Mutating a nanobody against an archaeal SCP2 domain

A methionine on one of the target's helices is the most distinctive residue of this site, its flexible, hydrophobic side chain surrounded by the binder's loops and framework. The target is an SCP2 domain-containing protein from Archaea, and the binder is a nanobody. No design was made or assayed, so all structures and binding effects here are predictions.

Target sequence: MSEAKELIKKMCDLQNSNEEIQKEMAGWSGVVQYKLDGEEFYVEYKSDGTCEFKEGVHSSPTFTVVAPPDFWLAVLKGQEDPVSGFMMGKYRIEGNIMEAQRLAGVIKKFQGKFEL

Starting binder: QVQLQESGGGLVQAGGSLRLSCAASGTDVSRNLLGWYRQAPGKEREFVAAILAFGITSYADSVKGRFTISRDNAKNTVYLQMNSLKPEDTAVYYCAVVDPGPRYVNGPDYWGQGTQVTVSS

In silico complex, binder last:
Amino acid sequence: MSEAKELIKKMCDLQNSNEEIQKEMAGWSGVVQYKLDGEEFYVEYKSDGTCEFKEGVHSSPTFTVVAPPDFWLAVLKGQEDPVSGFMMGKYRIEGNIMEAQRLAGVIKKFQGKFEL
Amino acid sequence: QVQLQESGGGLVQAGGSLRLSCAASGTDVSRNLLGWYRQAPGKEREFVAAILAFGITSYADSVKGRFTISRDNAKNTVYLQMNSLKPEDTAVYYCAVVDPGPRYVNGPDYWGQGTQVTVSS
Repeated sequence: MSEAKELIKKMCDLQNSNEEIQKEMAGWSGVVQYKLDGEEFYVEYKSDGTCEFKEGVHSSPTFTVVAPPDFWLAVLKGQEDPVSGFMMGKYRIEGNIMEAQRLAGVIKKFQGKFEL
Repeated sequence: QVQLQESGGGLVQAGGSLRLSCAASGTDVSRNLLGWYRQAPGKEREFVAAILAFGITSYADSVKGRFTISRDNAKNTVYLQMNSLKPEDTAVYYCAVVDPGPRYVNGPDYWGQGTQVTVSS
């Protein structure tokens, strides 16, 4: 399990245990699929602000993040900007680009704010 | 057919300001990811700024606090306000858009022709 995958799972656990984060996340639902250099897993986001981490490939994800694990880890830690990284071709998105823009906003809002 | 037309470049003294415009057709600036890049002679093209559909912006470190990206959805136009210009900002500035359709997206799909910005000392 890559460090990026571990952190995404921990972020999902933190979201489910923190009502303030749930309020910030509420009102959107969707499935974010990850493909990190052979690792496949996804997070289901629910409109109440909770989420569910799952292994494998979802049959109909809202969008898919295809990224090198080390780069995505740097994004999660606030060392790389997900918008500039995307614009420079450092990772790619498959699927609904409008919904993917929401993830970039969430990442930028919460970069470096989680103590694990 | 997507077309991007930059304007507003020119010669300016250091410390001055310029506002670049990017008029878009064949794509909707309100729904797509647009940005500015620049390329100085003999250098690789570098990212400058981007604006997302929801108003989220991103800037290269070298321009943070000096440049502001914005858009006017009614005019289908994206702007780059450049303040406190330095000689190292001298470059051709390109507008770019990500408009890939529903499948695979990997950076900008369409580019403008560029507009020259020259900052004298």

Numbering runs sequentially along each chain, without an antibody scheme. That methionine is the target's Met87, initially met by the binder's Leu33, Tyr37, Phe47, Ala50 and Pro108. Below, mutated residues always belong to the binder and their contact partners to the target. Each design was built on, and compared with, the best so far, called the reference.

The first design had phenylalanine in place of Leu33, isoleucine in place of Leu52 and valine in place of Tyr104. Leu33 had lain against the target's Phe86 and Met87, Leu52 against Val83 and Gln101, and Tyr104 against Glu94. With these mutations, predicted affinity stayed about where it was. Phe33 additionally reached Ile97 and Gln101, and Val104 reached Arg92, but the extra contacts brought no net benefit.

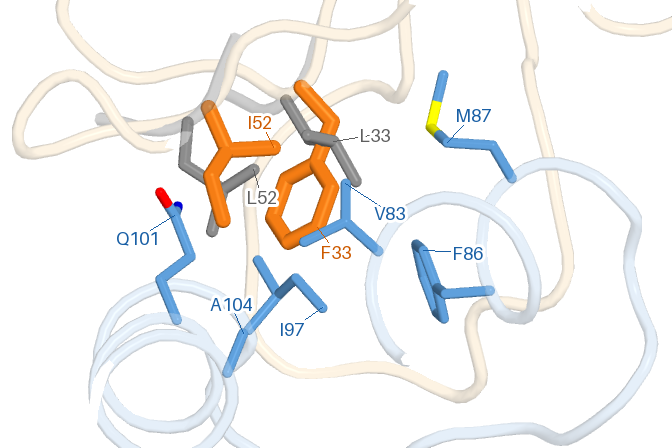
Phenylalanine at 33 and isoleucine at 52 near the target's Val83, Met87 and Gln101, with old side chains gray, new ones orange and target residues blue. These views use one predicted model apiece and draw its polar contacts as dashes; only those that persist from model to model count as bonds in the text.

Next came isoleucine in place of Leu33, serine in place of Ala53 and leucine in place of Ile56. Leu33 had met Phe86 and Met87, Ala53 had touched Met98 and bonded to Gln101 through its backbone, and Ile56 had met Gly105 and Lys108. The variant showed a predicted gain in affinity and became the reference. Ile33 extended to Ile97 and Gln101, Ser53 added a side-chain hydrogen bond to Gln101, and Leu56 kept Lys108. A closer fit around Gln101 may explain the gain, though no mutation was isolated.

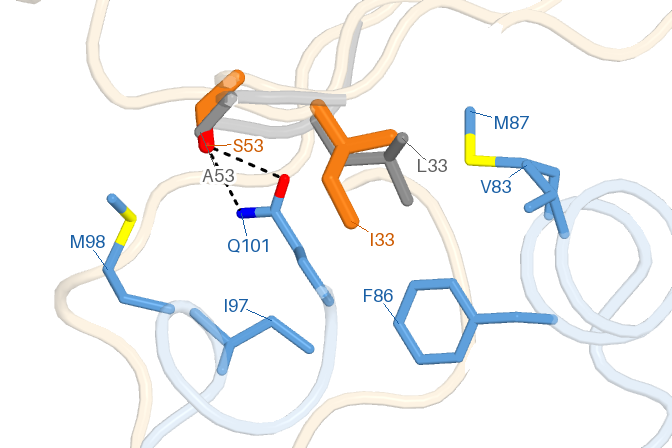
Isoleucine at 33 and serine at 53 near the target's Met87, Ile97 and Gln101.

In CDR3, serine went in place of Pro100, glycine in place of Arg103 and valine in place of Pro108. These had, respectively, rested on Met98, bonded backbone to backbone with Gly95 and grazed Met87. The computed binding verdict was steady. Ser100 kept Met98, while Gly103 lost the bond, which seemed dispensable in this combination.

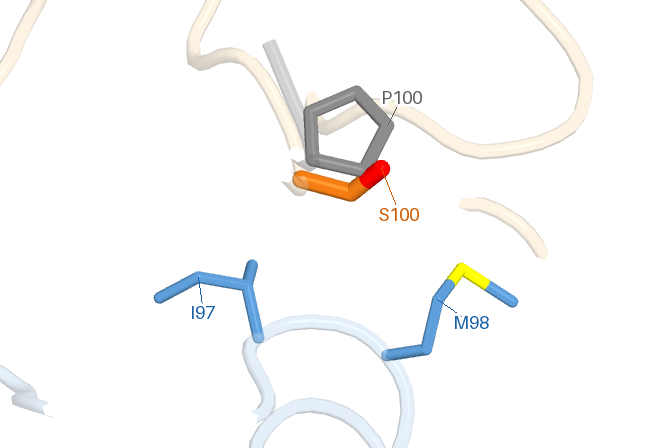
Serine at 100 near the target's Ile97 and Met98.

Another design put glutamine in place of Ser58, aspartate in place of Val98 and threonine in place of Pro108. Ser58 had hydrogen-bonded to Asp81 beside Val83, Val98 had covered Phe86 and Met87, and Pro108 had grazed Met87. Affinity was estimated to be far below the reference's. The binder could not be placed reliably. Burying aspartate against hydrophobic residues would be costly, and glutamine may have crowded Asp81.

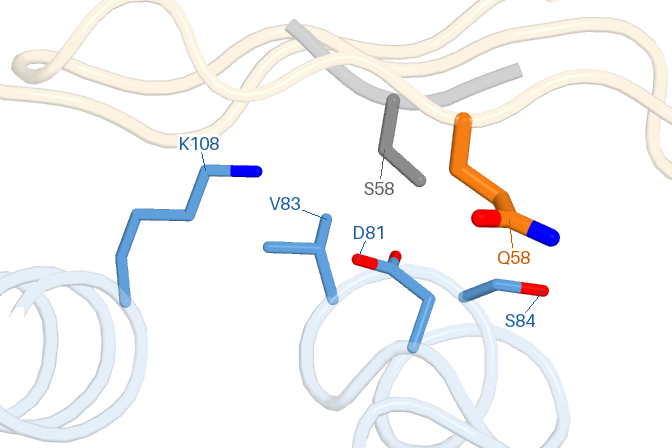
Glutamine at 58 near the target's Asp81 and Val83.

Glutamate in place of Ser53 came with isoleucine in place of Pro100 and leucine in place of Pro102. Ser53 had bonded to Gln101, Pro100 had met Met98, and Pro102 had brushed Gly95. This variant was predicted to engage the target much less strongly. Ile100 gained Ile97, but Glu53 kept only the backbone bond, and the binder's Ile33 and Phe54 lost Ile97 and Gln101 respectively. The longer side chain at 53 may have unsettled its neighbors.

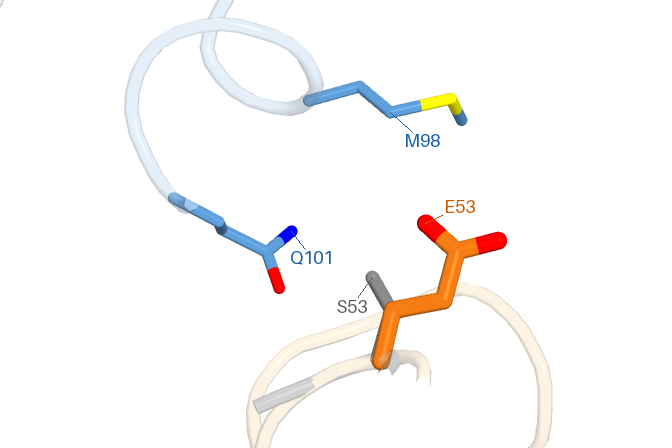
Glutamate at 53 near the target's Met98 and Gln101.

The next design had serine in place of Ile33, tyrosine in place of Leu34 and glutamate in place of Ala50. All had touched Met87, Leu34 only faintly, and Ile33 also Phe86, Ile97 and Gln101. With these mutations, predicted affinity fell sharply. No dependable binding geometry emerged, plausibly because the methionine's hydrophobic surroundings had turned polar and charged.

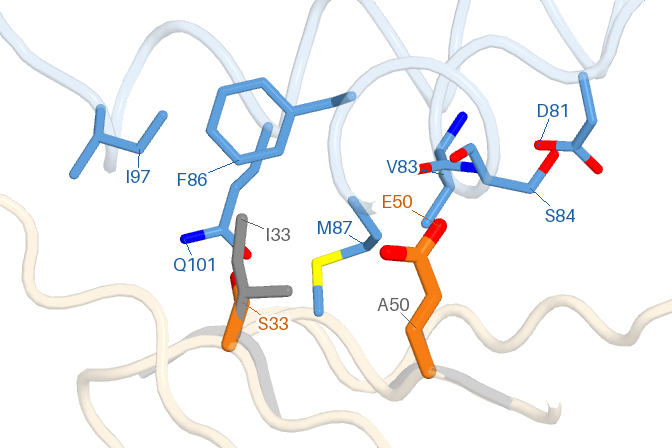
Serine at 33 and glutamate at 50, laid onto the earlier design's pose, near the target's Phe86 and Met87.

Asparagine in place of Arg31 was combined with leucine in place of both Ile33 and Val105. Arg31 had skimmed Met98 and Gln101, Ile33 had spanned Phe86, Met87, Ile97 and Gln101, and Val105 had met Phe86 and bonded to Ile93's backbone. The computed result was a loss in affinity. Leu105 gained Ile97, but Leu33 gave up Ile97 and Gln101, suggesting that isoleucine's shape fitted better there.

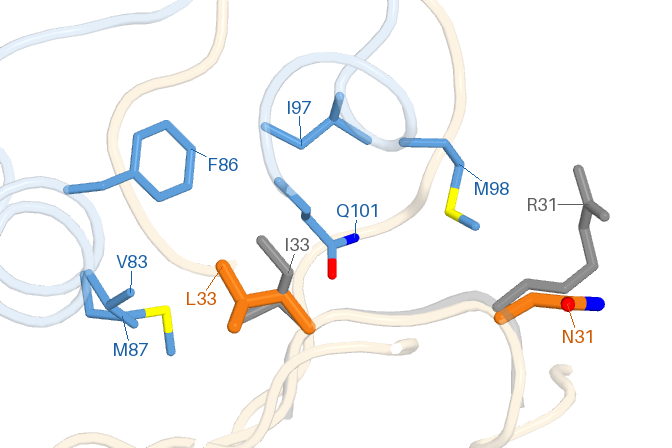
Leucine at 33 and asparagine at 31 near the target's Met87, Met98 and Gln101.

Then came valine in place of Ile33 and leucine in place of Ala50, both of which had rested against Met87. The predicted binding verdict was much worse, and the complex was left uncertain. Both replacements were hydrophobic, so shape was the likelier problem: leucine may have taken Met87's space, while valine offered less reach.

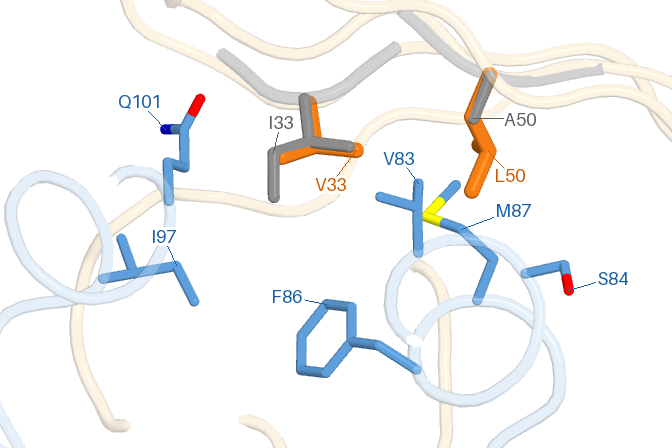
Valine at 33 and leucine at 50, laid onto the earlier design's pose, near the target's Val83 and Met87.

A further design put tryptophan in place of Ala50, alanine in place of Leu52 and tyrosine in place of Ser58. Their partners had been, in order, Met87, Val83 with Gln101, and Asp81 with Val83. Its estimated affinity was far lower than the reference's, with no trustworthy placement. Large rings where small residues had sat probably obstructed the target's helix.

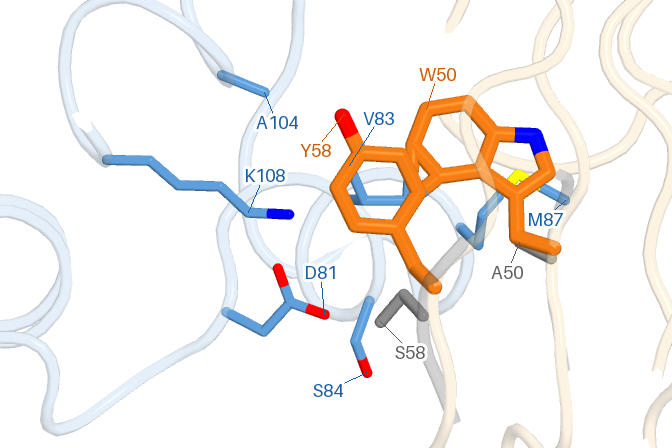
Tyrosine at 58 and tryptophan at 50 near the target's Asp81, Val83 and Met87.

Glutamine went in place of both Ser53 and Leu56, and phenylalanine in place of Pro108. These had bonded to Gln101, leaned on Lys108 and grazed Met87, respectively. The variant was modelled as engaging the target far less strongly. Phe108 settled against Met87, but Gln56 left Lys108, as did the backbone of the binder's Thr57. Gln53 lost the side-chain bond just as glutamate had, suggesting that length mattered more than charge.

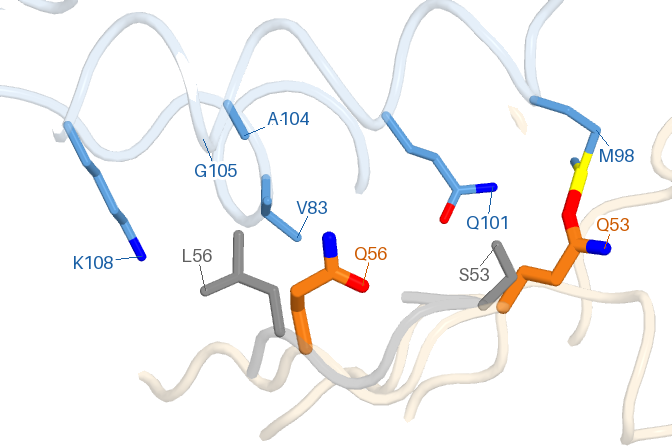
Glutamines at 53 and 56 near the target's Met98, Gln101 and Lys108.

The following design had glutamate in place of Gly35, lysine in place of Leu52 and leucine in place of Ser58. Gly35 had bordered Met87, Leu52 had met Val83 and Gln101, and Ser58 had bonded to Asp81. With these mutations, computed affinity dropped steeply and the binder's position was unresolved. Charges beside hydrophobic residues could be responsible, as could leucine's inability to bond to Asp81.

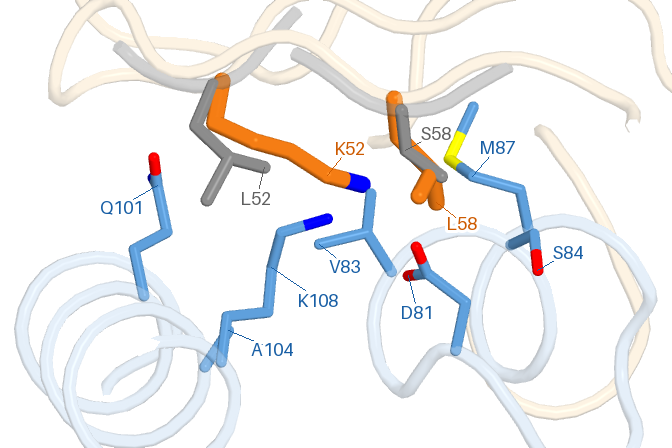
Leucine at 58 and lysine at 52, laid onto the earlier design's pose, near the target's Asp81, Val83 and Gln101.

Tyrosine in place of Arg31 accompanied glutamate in place of Ile33. The arginine had only skimmed Met98 and Gln101, whereas the isoleucine had sat against Phe86, Met87, Ile97 and Gln101. The variant showed a large predicted loss in affinity, without a credible complex. A carboxylate shut away from water in this largely nonpolar patch was the likelier cause.

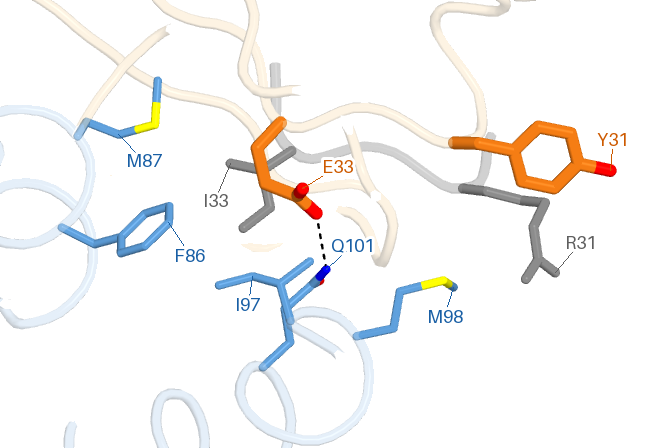
Glutamate at 33 and tyrosine at 31 near the target's Phe86, Met87 and Met98.

Next were threonine in place of Pro100, which had met Met98, and alanine in place of Val105, which had met Phe86 and bonded to Ile93's backbone. The computed binding verdict was an improvement, making this the reference. Both kept those contacts and gained Ile97, which the binder's Ile33 relinquished. Isoleucine at 100 and leucine at 105 had also reached Ile97, so the benefit may have come from smaller residues seating the loop more comfortably.

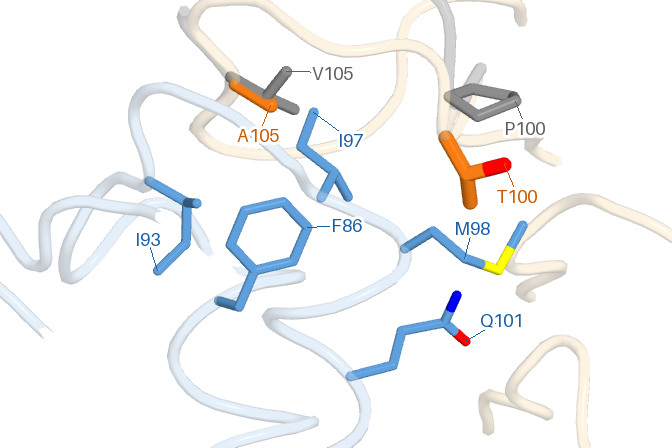
Alanine at 105 and threonine at 100 near the target's Phe86, Ile97 and Met98.

Tyrosine then went in place of both Gly35 and Pro102, with isoleucine in place of Leu56. Gly35 had bordered Met87, Pro102 had brushed Gly95 and Asn96, and Leu56 had met Lys108. Estimated affinity was far below the reference's, and no reliable arrangement was found. Since the starting binder had accommodated Ile56, suspicion fell on the tyrosines, especially the one beside Met87.

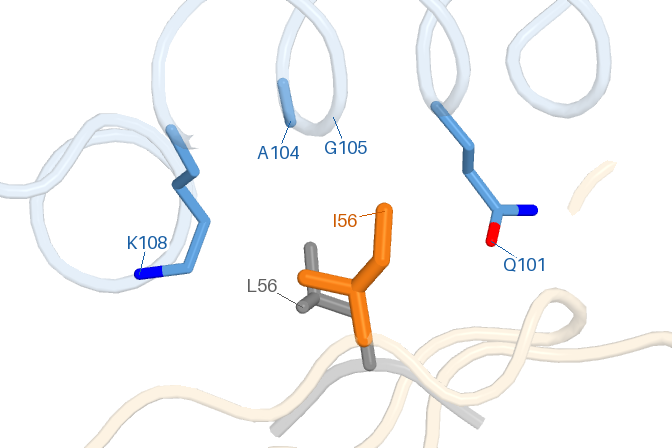
Isoleucine at 56 near the target's Gly105 and Lys108.

Another design had arginine in place of Tyr104, which had lain along Arg92 and Glu94, and histidine in place of Asp109, which had no lasting partner. It was predicted to engage the target about as strongly as the reference. Arg104 lay against Arg92 despite their like charges, perhaps because water screened the repulsion.

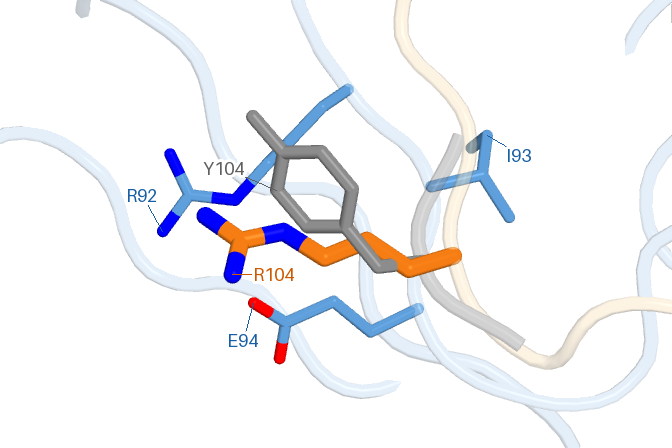
Arginine at 104 near the target's Arg92 and Glu94.

Valine in place of Thr57 came with glycine in place of Ser58 and asparagine in place of Tyr104. Thr57's backbone had bonded to Lys108, Ser58 had held Asp81 and Val83, and Tyr104 had met Arg92 and Glu94. With these mutations, predicted affinity fell. Val57 kept its bond and Asn104 formed one to Arg92, but Gly58 hardly reached its partners, pointing to the missing serine hydroxyl.

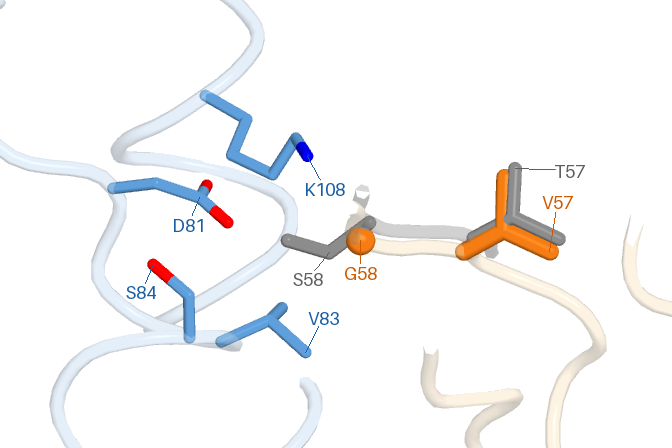
Glycine at 58 and valine at 57 near the target's Asp81, Val83 and Lys108.

The next design put asparagine in place of Phe54 and arginine in place of both Pro102 and Asn106. Phe54 had met Gln101, Pro102 had brushed Gly95 and Asn96, and Asn106 had met Arg92. The variant showed a computed gain in affinity and became the reference. Asn54 and Arg102 made only glancing contacts, while Arg106 lay along Gly89 and Arg92 and bonded to Gly89's backbone. The binder's Gly107 gained a backbone bond to Phe86, although Thr57 lost its bond to Lys108. Better seating of CDR3 may explain the gain.

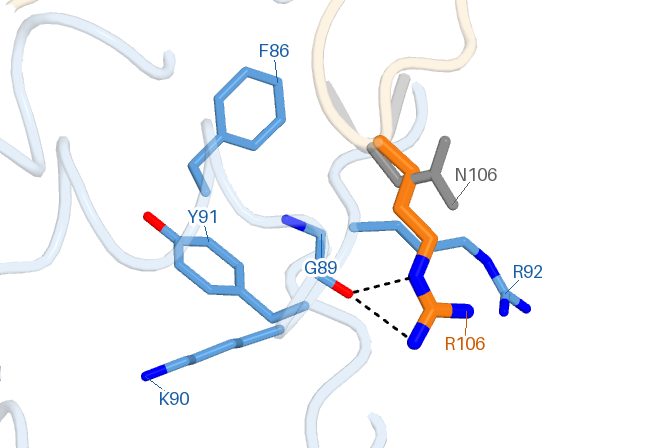
Arginine at 106 near the target's Phe86, Gly89 and Arg92.

Lysine went in place of Arg31, proline in place of Arg103 and arginine in place of Tyr104. Arg31 had skimmed Met98, Arg103 had rested on and bonded to Gly95, and Tyr104 had met Arg92. The predicted binding verdict was worse. Pro103 kept only the backbone bond, and Arg104 lay against Glu94. These contacts did not clearly explain the loss.

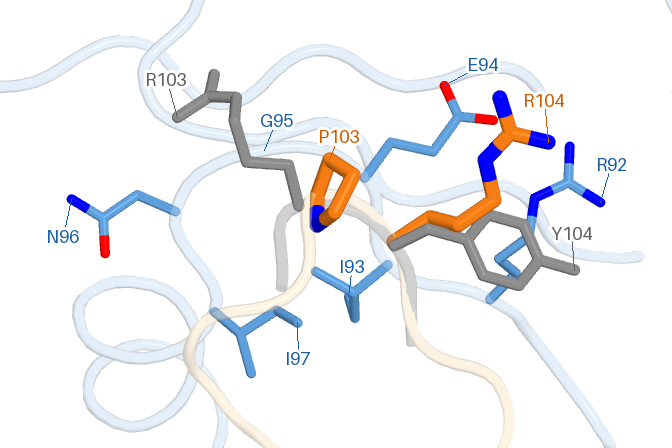
Proline at 103 and arginine at 104 near the target's Arg92, Glu94 and Gly95.

Glutamine in place of Leu52 was paired with methionine in place of Arg106. Leu52 had met Val83 and Gln101, and Arg106 had met Gly89 and Arg92. Affinity was estimated to be close to the reference's. Gln52 kept its partners and added a bond to Gln101's backbone, while Met106 kept its partners but shed both the Gly89 bond and the like-charge pairing. These changes may have cancelled, or length may matter more than charge at 106.

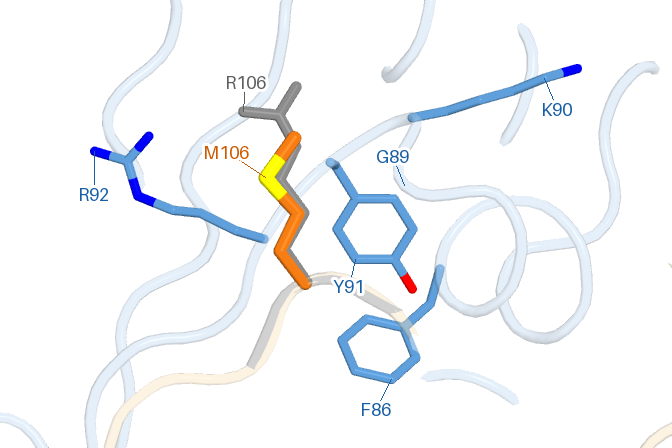
Methionine at 106 near the target's Gly89 and Arg92.

The best design overall therefore carried Ile33, Ser53, Asn54, Leu56, Thr100, Arg102, Ala105 and Arg106. Its predicted binding was far better than the starting binder's, and its interface was modelled with confidence.

Final binder: QVQLQESGGGLVQAGGSLRLSCAASGTDVSRNILGWYRQAPGKEREFVAAILSNGLTSYADSVKGRFTISRDNAKNTVYLQMNSLKPEDTAVYYCAVVDTGRRYARGPDYWGQGTQVTVSS

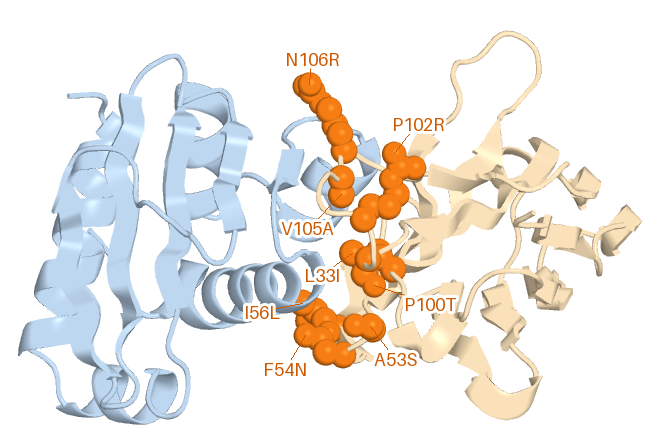
The whole final complex, with the target pale blue, the binder pale orange and side chains that differ from the start as orange spheres.

For this target, the predictions favor a snug, largely hydrophobic enclosure for Met87, formed by the binder's Ile33, Tyr37, Phe47, Ala50 and Val98, with Tyr37 also bonding to its backbone. They favor serines at binder positions 53 and 58, bonding to the target's Gln101 and Asp81, an uncharged, medium-sized residue at 52 over Val83, and leucine at 56 against Lys108. In CDR3 they favor compact residues at 100 and 105 beside the target's Ile97, a long side chain at 106, and backbone bonds to Phe86, Ile93 and Gly95. Because mutations came in groups, these preferences remain inferences. The predictions argue against charge at binder positions 33 and 98, anything bulkier at 35, 50, 53 or 58, and removing the hydroxyl at 58.